# Mutating a nanobody against tetrahydropyridine dicarboxylate N-succinyltransferase

The nanobody covered a largely helical surface near the amino terminus of its target, 2,3,4,5-tetrahydropyridine-2,6-dicarboxylate N-succinyltransferase, where hydrophobic side chains lay among charged ones.

Target sequence: MSLQQTIENIWDNRDLLQNEDSKKAIREVISLLDSGELRVAEPTENGWQVNEWVKKAVVMYFPIQKMETIEVGPFEFHDKIPLKRNYAEKGVRVVPHAIAREGSFVASGVILMPSYVNIGAYVDSGTMVDTWATVGSCAQIGKNVHLSGGVGIGGVLEPLQAAPVIIEDDCFIGSRCIVVEGVHVEREAVLGANVVLTASTKIIDVTGDEPVEIKGRVPARSVVIPGSYTKQYPAGEYQVPCALIIGQRKESTDKKTSLNDALRENNVAV

Starting nanobody: QVQLVESGGGLVQPGRSLRLSCAASGYGSRPRYMAWYRQAPGKQRELVASIGPLGVIIYADSVKGRFTISRDNGKNTVYLQMNSLKPEDTAVYYCNVGYGIYWGQGTQVTVSS

Co-folded model of the target and the binder:
């Protein structure tokens, strides 16, 4: 049986979790995630593929791990999942007191300001994870992304079929943005400060003559800001938050200039 | 950058043995997932054997008991010892490192009278 077939078999026959061979197979998956050799979701020619069997292994990792106390000077942790280590040889800068868990991948050239990266997350090269940003379980963060201060990227382990949040290459995610529930932010997109995206948040393209409403996806190079729409409730008329696509970043080999032009031209607070 | 160099393929008679080698460069010192795949004409590429970072070994049912995967971590090299070769083992054999990420160019194994 392949590693995938082994994990699927354990998932379907949970009594097997007592077997040392089953525990080794689960730990192999976690090791592959930790090194970036395996991903919860990955790009393909036909779009992103979610590897549900990998999520099954992550879920099954918790019951096979033991609670342990970790003491760090005046701080104490008591948890089942070890912290990621060996950042110097990984080429990652980690500013106190940033934490990444075992089974997350953080590529060379990443900077972790005091922030949190959870199990199953993938953070690709050159990305900045700024102060108080969170990269939730299984989230996929592309190359050269900027996750500004206080950004919350939501996690997902269950239900297994739920897609992780995906932030593609060269995105700029402004201060205190929230992106959760498997929302997909396509390459080179720009989210201004305080944009909140859930699976149900309206994303309204207002660049044309008529509004175009979408959910769960920010198209490539979109410039997005917080907005609101009017909604009638039994208790009266109220303004409900949404996100507005107000422009498009120019496609360019000079990514910094393209980003700066988009921010200036659209008067985007970040 | 990771480079893979495969060797050891050839033409052999049924019942004979071959040993494939794949040297990986550009990896760090830590054990990685390493595998052998094969592709026969008109068929999809299939897993033959793998060895994971923690030493878990997997064989395809068709080769179990005949083939042995092993690894020398000091040389970043994975081996496939192929004993009792059959005509149905005829294929291009590919080295894989990093769970599908890096692939060698392939080495031809032909088993025929």
């Amino acid at each position: 049986m392949s590693l995938q077939q082994t994990i699927e078999n354990i998932w379907d026959n949970r009594d097997l979790l007592q077997n040392e061979d089953s525990k080794k197979a689960i730990r192999e998956v976690i090791s592959l995630l930790d090194s970036g050799e395996l991903r919860v979701a990955e790009p393909t020619e036909n779009g992103w593929q979610v590897n549900e069997w990998v999520k099954k292994a992550v879920v099954m990792y918790f019951p096979i791990q033991k609670m342990e106390t970790i003491e760090v000077g005046p701080f104490e942790f008591h948890d089942k999942i070890p912290l990621k280590r060996n950042y110097a040889e990984k080429g990652v800068r980690v500013v106190p007191h940033a934490i990444a868990r075992e089974g997350s991948f953080v590529a060379s050239g990443v900077i972790l300001m005091p922030s949190y990266v959870n199990i199953g997350a993938y953070v690709d090269s050159g990305t900045m994870v700024d102060t108080w940003a969170t990269v939730g379980s299984c989230a996929q963060i592309g190359k050269n992304v900027h996750l500004s201060g206080g950004v919350g990227i939501g996690g997902v382990l269950e239900p297994l079929q739920a897609a992780p949040v995906i932030i593609e290459d060269d995105c700029f995610i402004g201060s205190r943005c929230i992106v959760v529930e498997g929302v997909h932010v396509e390459r080179e997109a720009v989210l201004g400060a305080n944009v909140v995206l859930t699976a149900s948040t309206k994303i309204i393209d207002v660049t044309g003559d008529e509004p175009v409403e979408i959910k769960g996806r920010v198209p490539a190079r979109s410039v997005v800001i917080p907005g609101s729409y009017t909604k009638q409730y039994p208790a009266g008329e109220y303004q409900v938050p949404c996100a507005l696509i107000i422009g498009q970043r120019k496609e360019s080999t000079d990514k910094k200039t393209s980003l700066n032009d988009a921010l200036r031209e659209n008067n985007v607070a970040v | 950058q990771v480079q893979l160099v495969e060797s050891g393929g050839g033409l052999v008679q049924p019942g004979r043995s071959l040993r494939l080698s794949c040297a990986a460069s550009g990896y760090g010192s830590r054990p990685r997932y390493m595998a052998w795949y094969r592709q026969a004409p008109g068929k999809q590429r299939e897993l033959v054997a793998s060895i994971g970072p923690l030493g878990v070994i997997i064989y395809a049912d068709s080769v179990k008991g005949r083939f042995t995967i092993s690894r020398d971590n000091g040389k970043n090299t994975v081996y496939l010892q192929m004993n009792s070769l059959k005509p149905e083992d005829t294929a291009v054999y590919y080295c894989n490192v990093g769970y599908g990420i890096y692939w060698g160019q392939g080495t031809q194994v032909t088993v025929s009278s």

Residues are numbered sequentially along each chain. The binder's CDR1 and CDR3 loops met target Leu32 and Glu37, while CDR2 lay across target Glu28 and reached Ser2 and Leu3. Every structure and outcome was computed, with nothing measured in the laboratory. Each design mutated the best binder so far, called the reference, and was compared with it.

## Arginine 32 to lysine, tyrosine 33 to phenylalanine

Predicted binding was improved, and this design became the reference. In CDR1, Arg32 had formed a salt bridge with target Glu37; lysine instead made a backbone hydrogen bond to it and rested against target Ser35. Phe33 kept tyrosine's contacts with target Leu32 and Glu37, suggesting that the hydroxyl was dispensable.

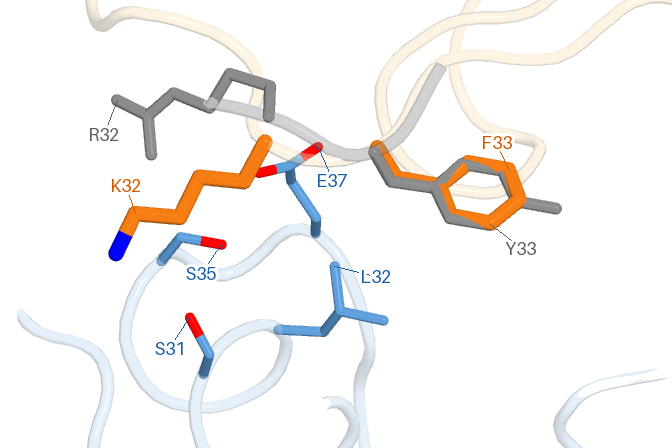
Arginine 32 to lysine and tyrosine 33 to phenylalanine near target Leu32, Ser35 and Glu37, with old side chains gray, new ones orange and the target blue. Throughout, dashed lines are the polar contacts of just the one model drawn; the description keeps to bonds found in a majority of the models.

## Tyrosine 27 to asparagine, tyrosine 99 to methionine

This design scored below the reference. Tyr27 had only grazed target Glu37, and asparagine made no lasting contact. In CDR3, Tyr99 had nestled against target Leu32, Leu38 and Trp53. Methionine touched Leu32 and Glu37 but lost the other two, probably lacking the ring's broad surface.

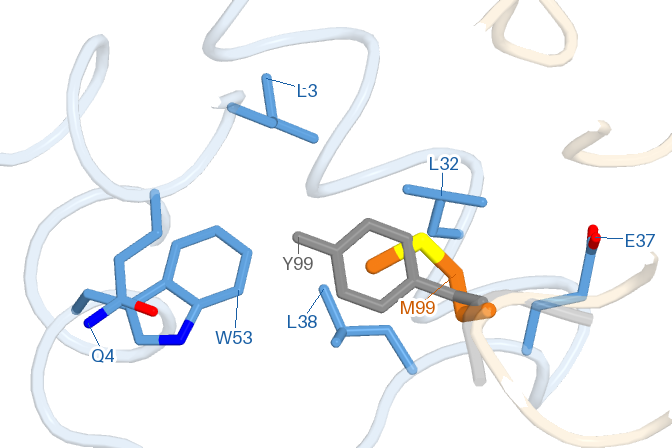
Tyrosine 99 to methionine beside target Leu32, Leu38 and Trp53.

## Glycine 55 to arginine, tyrosine 99 to aspartate

Predicted binding was far weaker, and no reliable complex emerged. Aspartate would bring a charge to the target's hydrophobic patch, while arginine might disturb the backbone hydrogen bond from Gly55 to target Glu28.

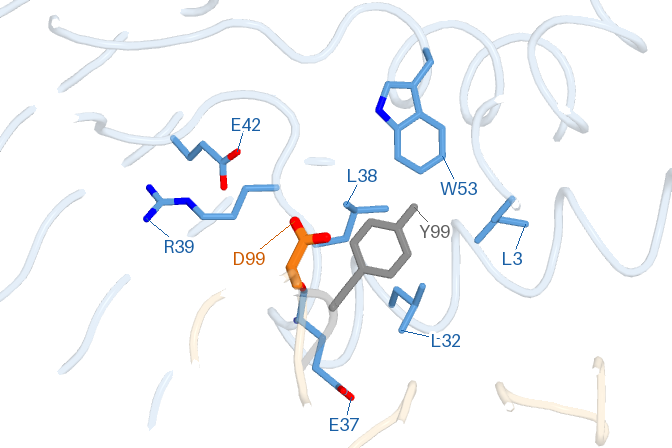
Tyrosine 99 to aspartate, overlaid on the earlier pose near target Leu32, Leu38 and Trp53.

## Proline 53 to valine, tyrosine 99 to arginine

The design was expected to be a much weaker binder, and its placement was uncertain. Pro53 had lain against target Glu28, Ser31 and Leu32, and its rigid ring may have shaped CDR2. Arginine, like aspartate, probably suited the hydrophobic patch poorly.

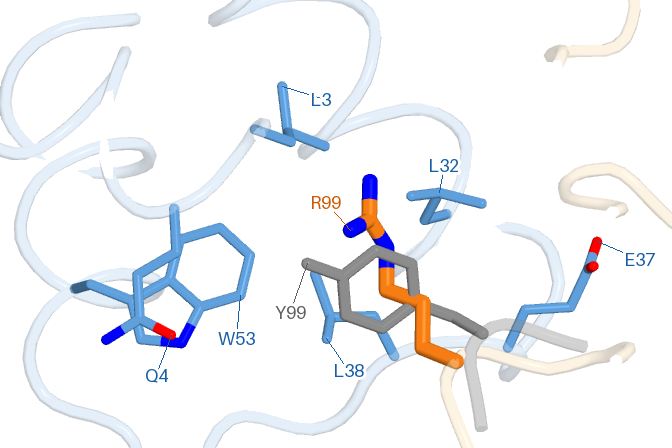
Tyrosine 99 to arginine, overlaid on the earlier pose near target Leu32, Leu38 and Trp53.

## Valine 56 to threonine, isoleucine 58 to tyrosine

These mutations scored above the reference and were carried forward. Val56 had touched target Lys24 and Glu28; threonine, similar in shape but bearing a hydroxyl, hydrogen-bonded to Glu28. Tyr58 kept isoleucine's contacts with target Ser2 and Leu3, reached Met1 and Thr6, and hydrogen-bonded to the latter. Either CDR2 mutation could explain the gain.

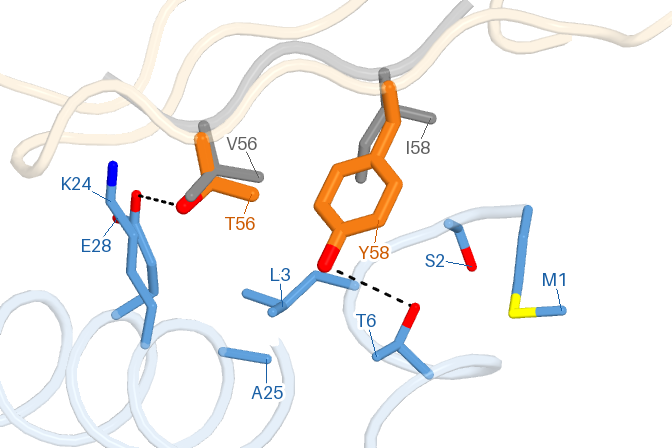
Valine 56 to threonine and isoleucine 58 to tyrosine beside target Met1, Leu3, Thr6 and Glu28.

## Tyrosine 99 to serine, isoleucine 101 to phenylalanine

Predicted binding was greatly reduced, leaving no trustworthy pose. Serine was probably too small to cover the hydrophobic patch, and phenylalanine may have fitted poorly where Ile101 had met target Glu37.

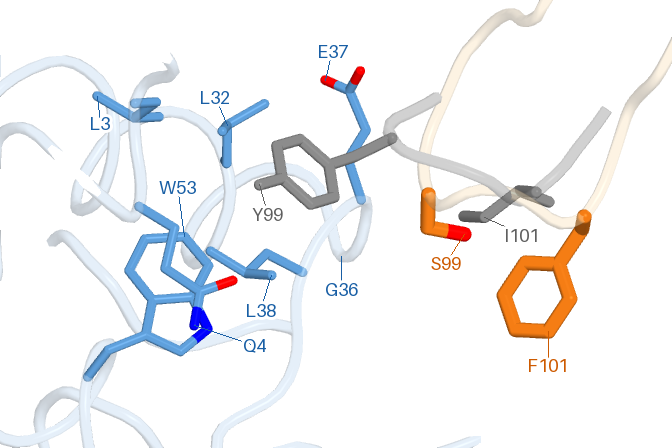
Tyrosine 99 to serine and isoleucine 101 to phenylalanine, overlaid on the earlier pose near target Glu37, Leu38 and Trp53.

## Glycine 98 to leucine, tyrosine 99 to methionine

This pair scored far below the reference and could not be placed with confidence. Gly98 had only brushed target Glu37. Methionine had accompanied a smaller loss in an earlier background, so leucine may have added crowding in CDR3.

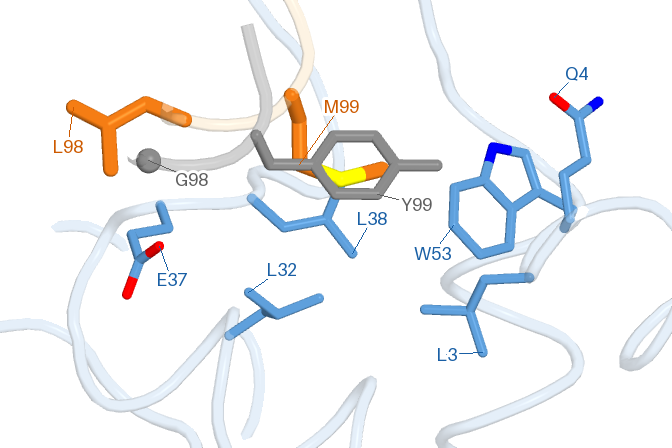
Glycine 98 to leucine and tyrosine 99 to methionine near target Glu37, Leu38 and Trp53.

## Tyrosine 58 to serine, tyrosine 99 to tryptophan

Predicted binding was much weaker, with no dependable structure. Serine removed the ring that had covered the target's amino terminus. Tryptophan remained aromatic but may have been too bulky; the two effects could not be separated.

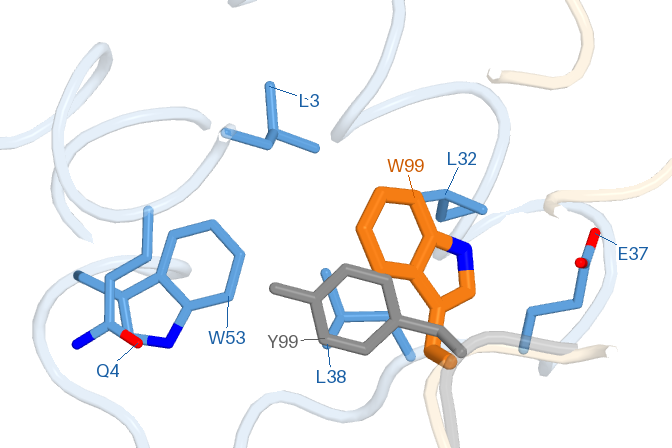
Tyrosine 99 to tryptophan, overlaid on the earlier pose near target Leu32, Leu38 and Trp53.

## Proline 31 to phenylalanine, glycine 100 to lysine

Expected to be a stronger binder, this design became the reference. In CDR1, phenylalanine leaned on target Glu37, which proline had scarcely reached. Neither glycine nor lysine at position 100 made steady contact. Binder Lys32 regained a backbone hydrogen bond to Glu37, and Tyr99 formed one between the two main chains there, suggesting that the loops had settled more snugly.

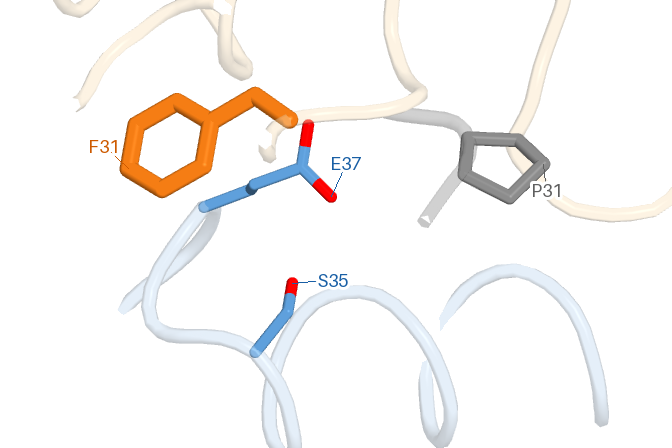
Proline 31 to phenylalanine near target Ser35 and Glu37, with the old binder overlaid on the new pose.

## Proline 53 to alanine, tyrosine 58 to glutamate

Predicted binding fell sharply. Alanine still touched target Leu32 and made a backbone hydrogen bond to Glu28, but binder residues 54 to 56 each lost a backbone hydrogen bond, consistent with a shifted CDR2. Glutamate merely brushed target Met1, giving up tyrosine's broad contact.

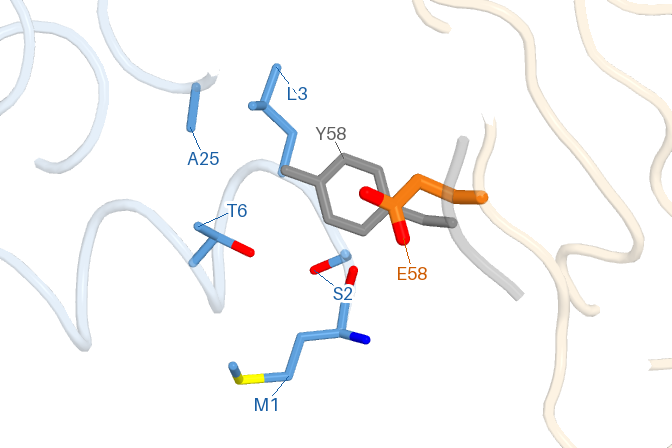
Tyrosine 58 to glutamate near target Met1, Ser2, Leu3 and Thr6.

## Phenylalanine 31 to serine, leucine 54 to lysine

The result scored far below the reference. Serine hardly reached target Glu37, and the backbone hydrogen bonds from binder Lys32 and Tyr99 disappeared. Leu54 had engaged target Lys24, Arg27 and Glu28; lysine kept only Glu28, perhaps repelled by the two basic residues.

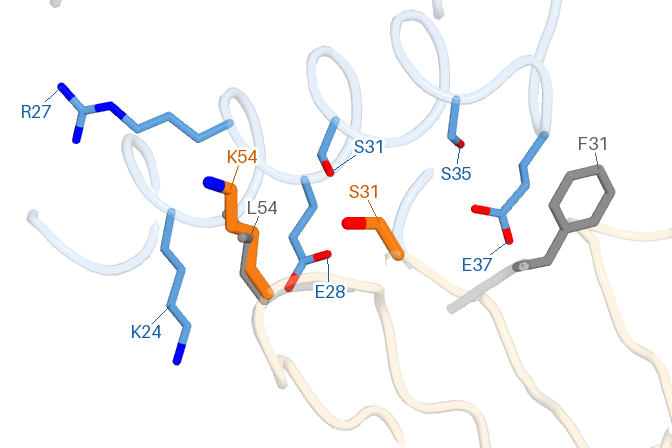
Phenylalanine 31 to serine and leucine 54 to lysine near target Lys24, Arg27, Glu28 and Glu37.

## Leucine 54 to arginine, tyrosine 99 to arginine

A much weaker binder was predicted, without a credible pose. Both mutations put positive charge where uncharged side chains had fitted, one beside target Arg27 and the other against target Leu38 and Trp53.

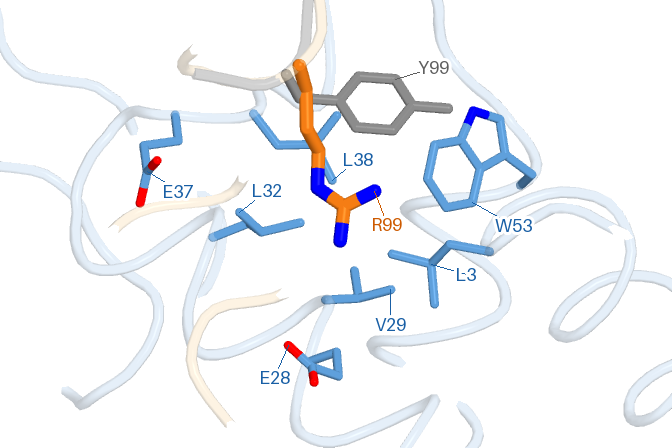
Tyrosine 99 to arginine, overlaid on the earlier pose near target Glu37, Leu38 and Trp53.

## Phenylalanine 31 to tryptophan, leucine 54 to phenylalanine

Predicted binding was reduced. Tryptophan still rested on target Glu37, and Phe54 spread further than leucine, onto target Lys24 and Ser31. However, binder Gly55 lost its hydrogen bond to target Glu28, and Thr56 its packing there. The extra bulk may have displaced CDR2.

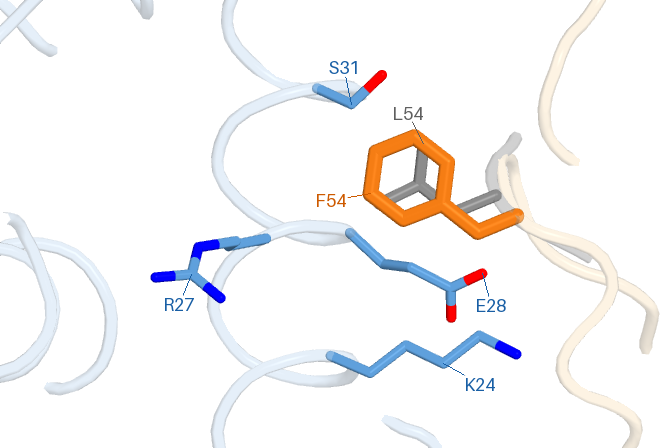
Leucine 54 to phenylalanine beside target Lys24, Arg27, Glu28 and Ser31.

## Leucine 54 to aspartate, tyrosine 58 to leucine

This design scored far below the reference and adopted a different pose. Asp54 only grazed target Ser108, and Leu58 made no stable contact. Repulsion from target Glu28 and loss of the tyrosine ring could both have contributed.

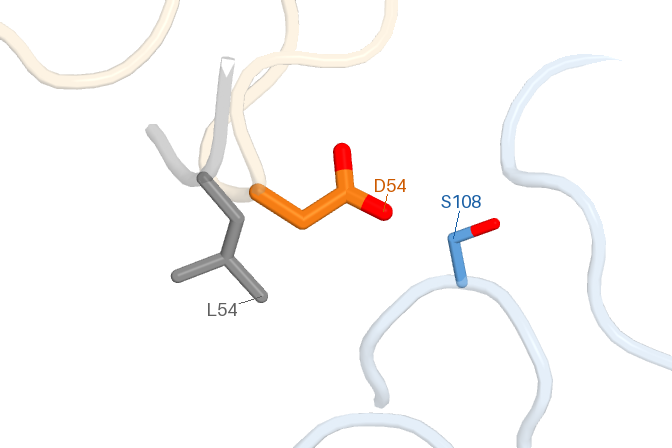
Leucine 54 to aspartate near target Ser108, with the old binder overlaid on the new pose.

## What the predictions favored

The best design carried Phe31, Lys32, Phe33, Thr56, Tyr58 and Lys100. Its modelled interface was confident, and its predicted binding was far stronger than at the start.

Final nanobody: QVQLVESGGGLVQPGRSLRLSCAASGYGSRFKFMAWYRQAPGKQRELVASIGPLGTIYYADSVKGRFTISRDNGKNTVYLQMNSLKPEDTAVYYCNVGYKIYWGQGTQVTVSS

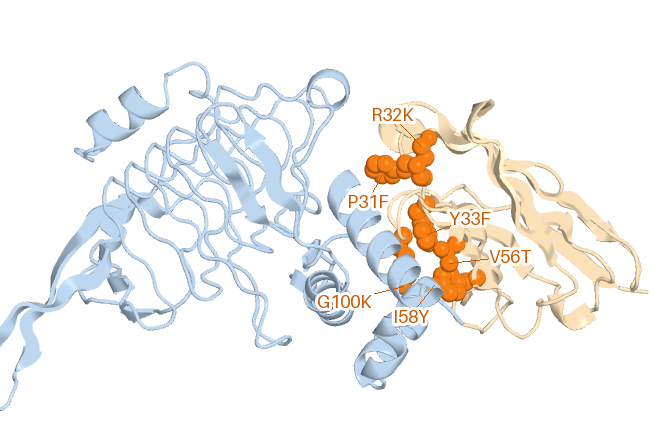
The final complex, with the target pale blue, the binder pale orange and the mutated side chains as orange spheres.

Because mutations came in pairs, individual preferences remained inferences. The predictions favored tyrosine at binder position 99, against target Leu38 and Trp53, and at 58, over the target's amino terminus. Around target Glu28, they favored a compact CDR2: rigid Pro53, hydrophobic Leu54, small Gly55 and hydrogen-bonding Thr56. At target Leu32 and Glu37, they favored aromatic rings at binder positions 31 and 33, with backbone hydrogen bonds from Lys32, Phe33 and Tyr99; the original salt bridge was not required. They argued against replacing either tyrosine or Pro53, placing charge at 54, or enlarging both 31 and 54.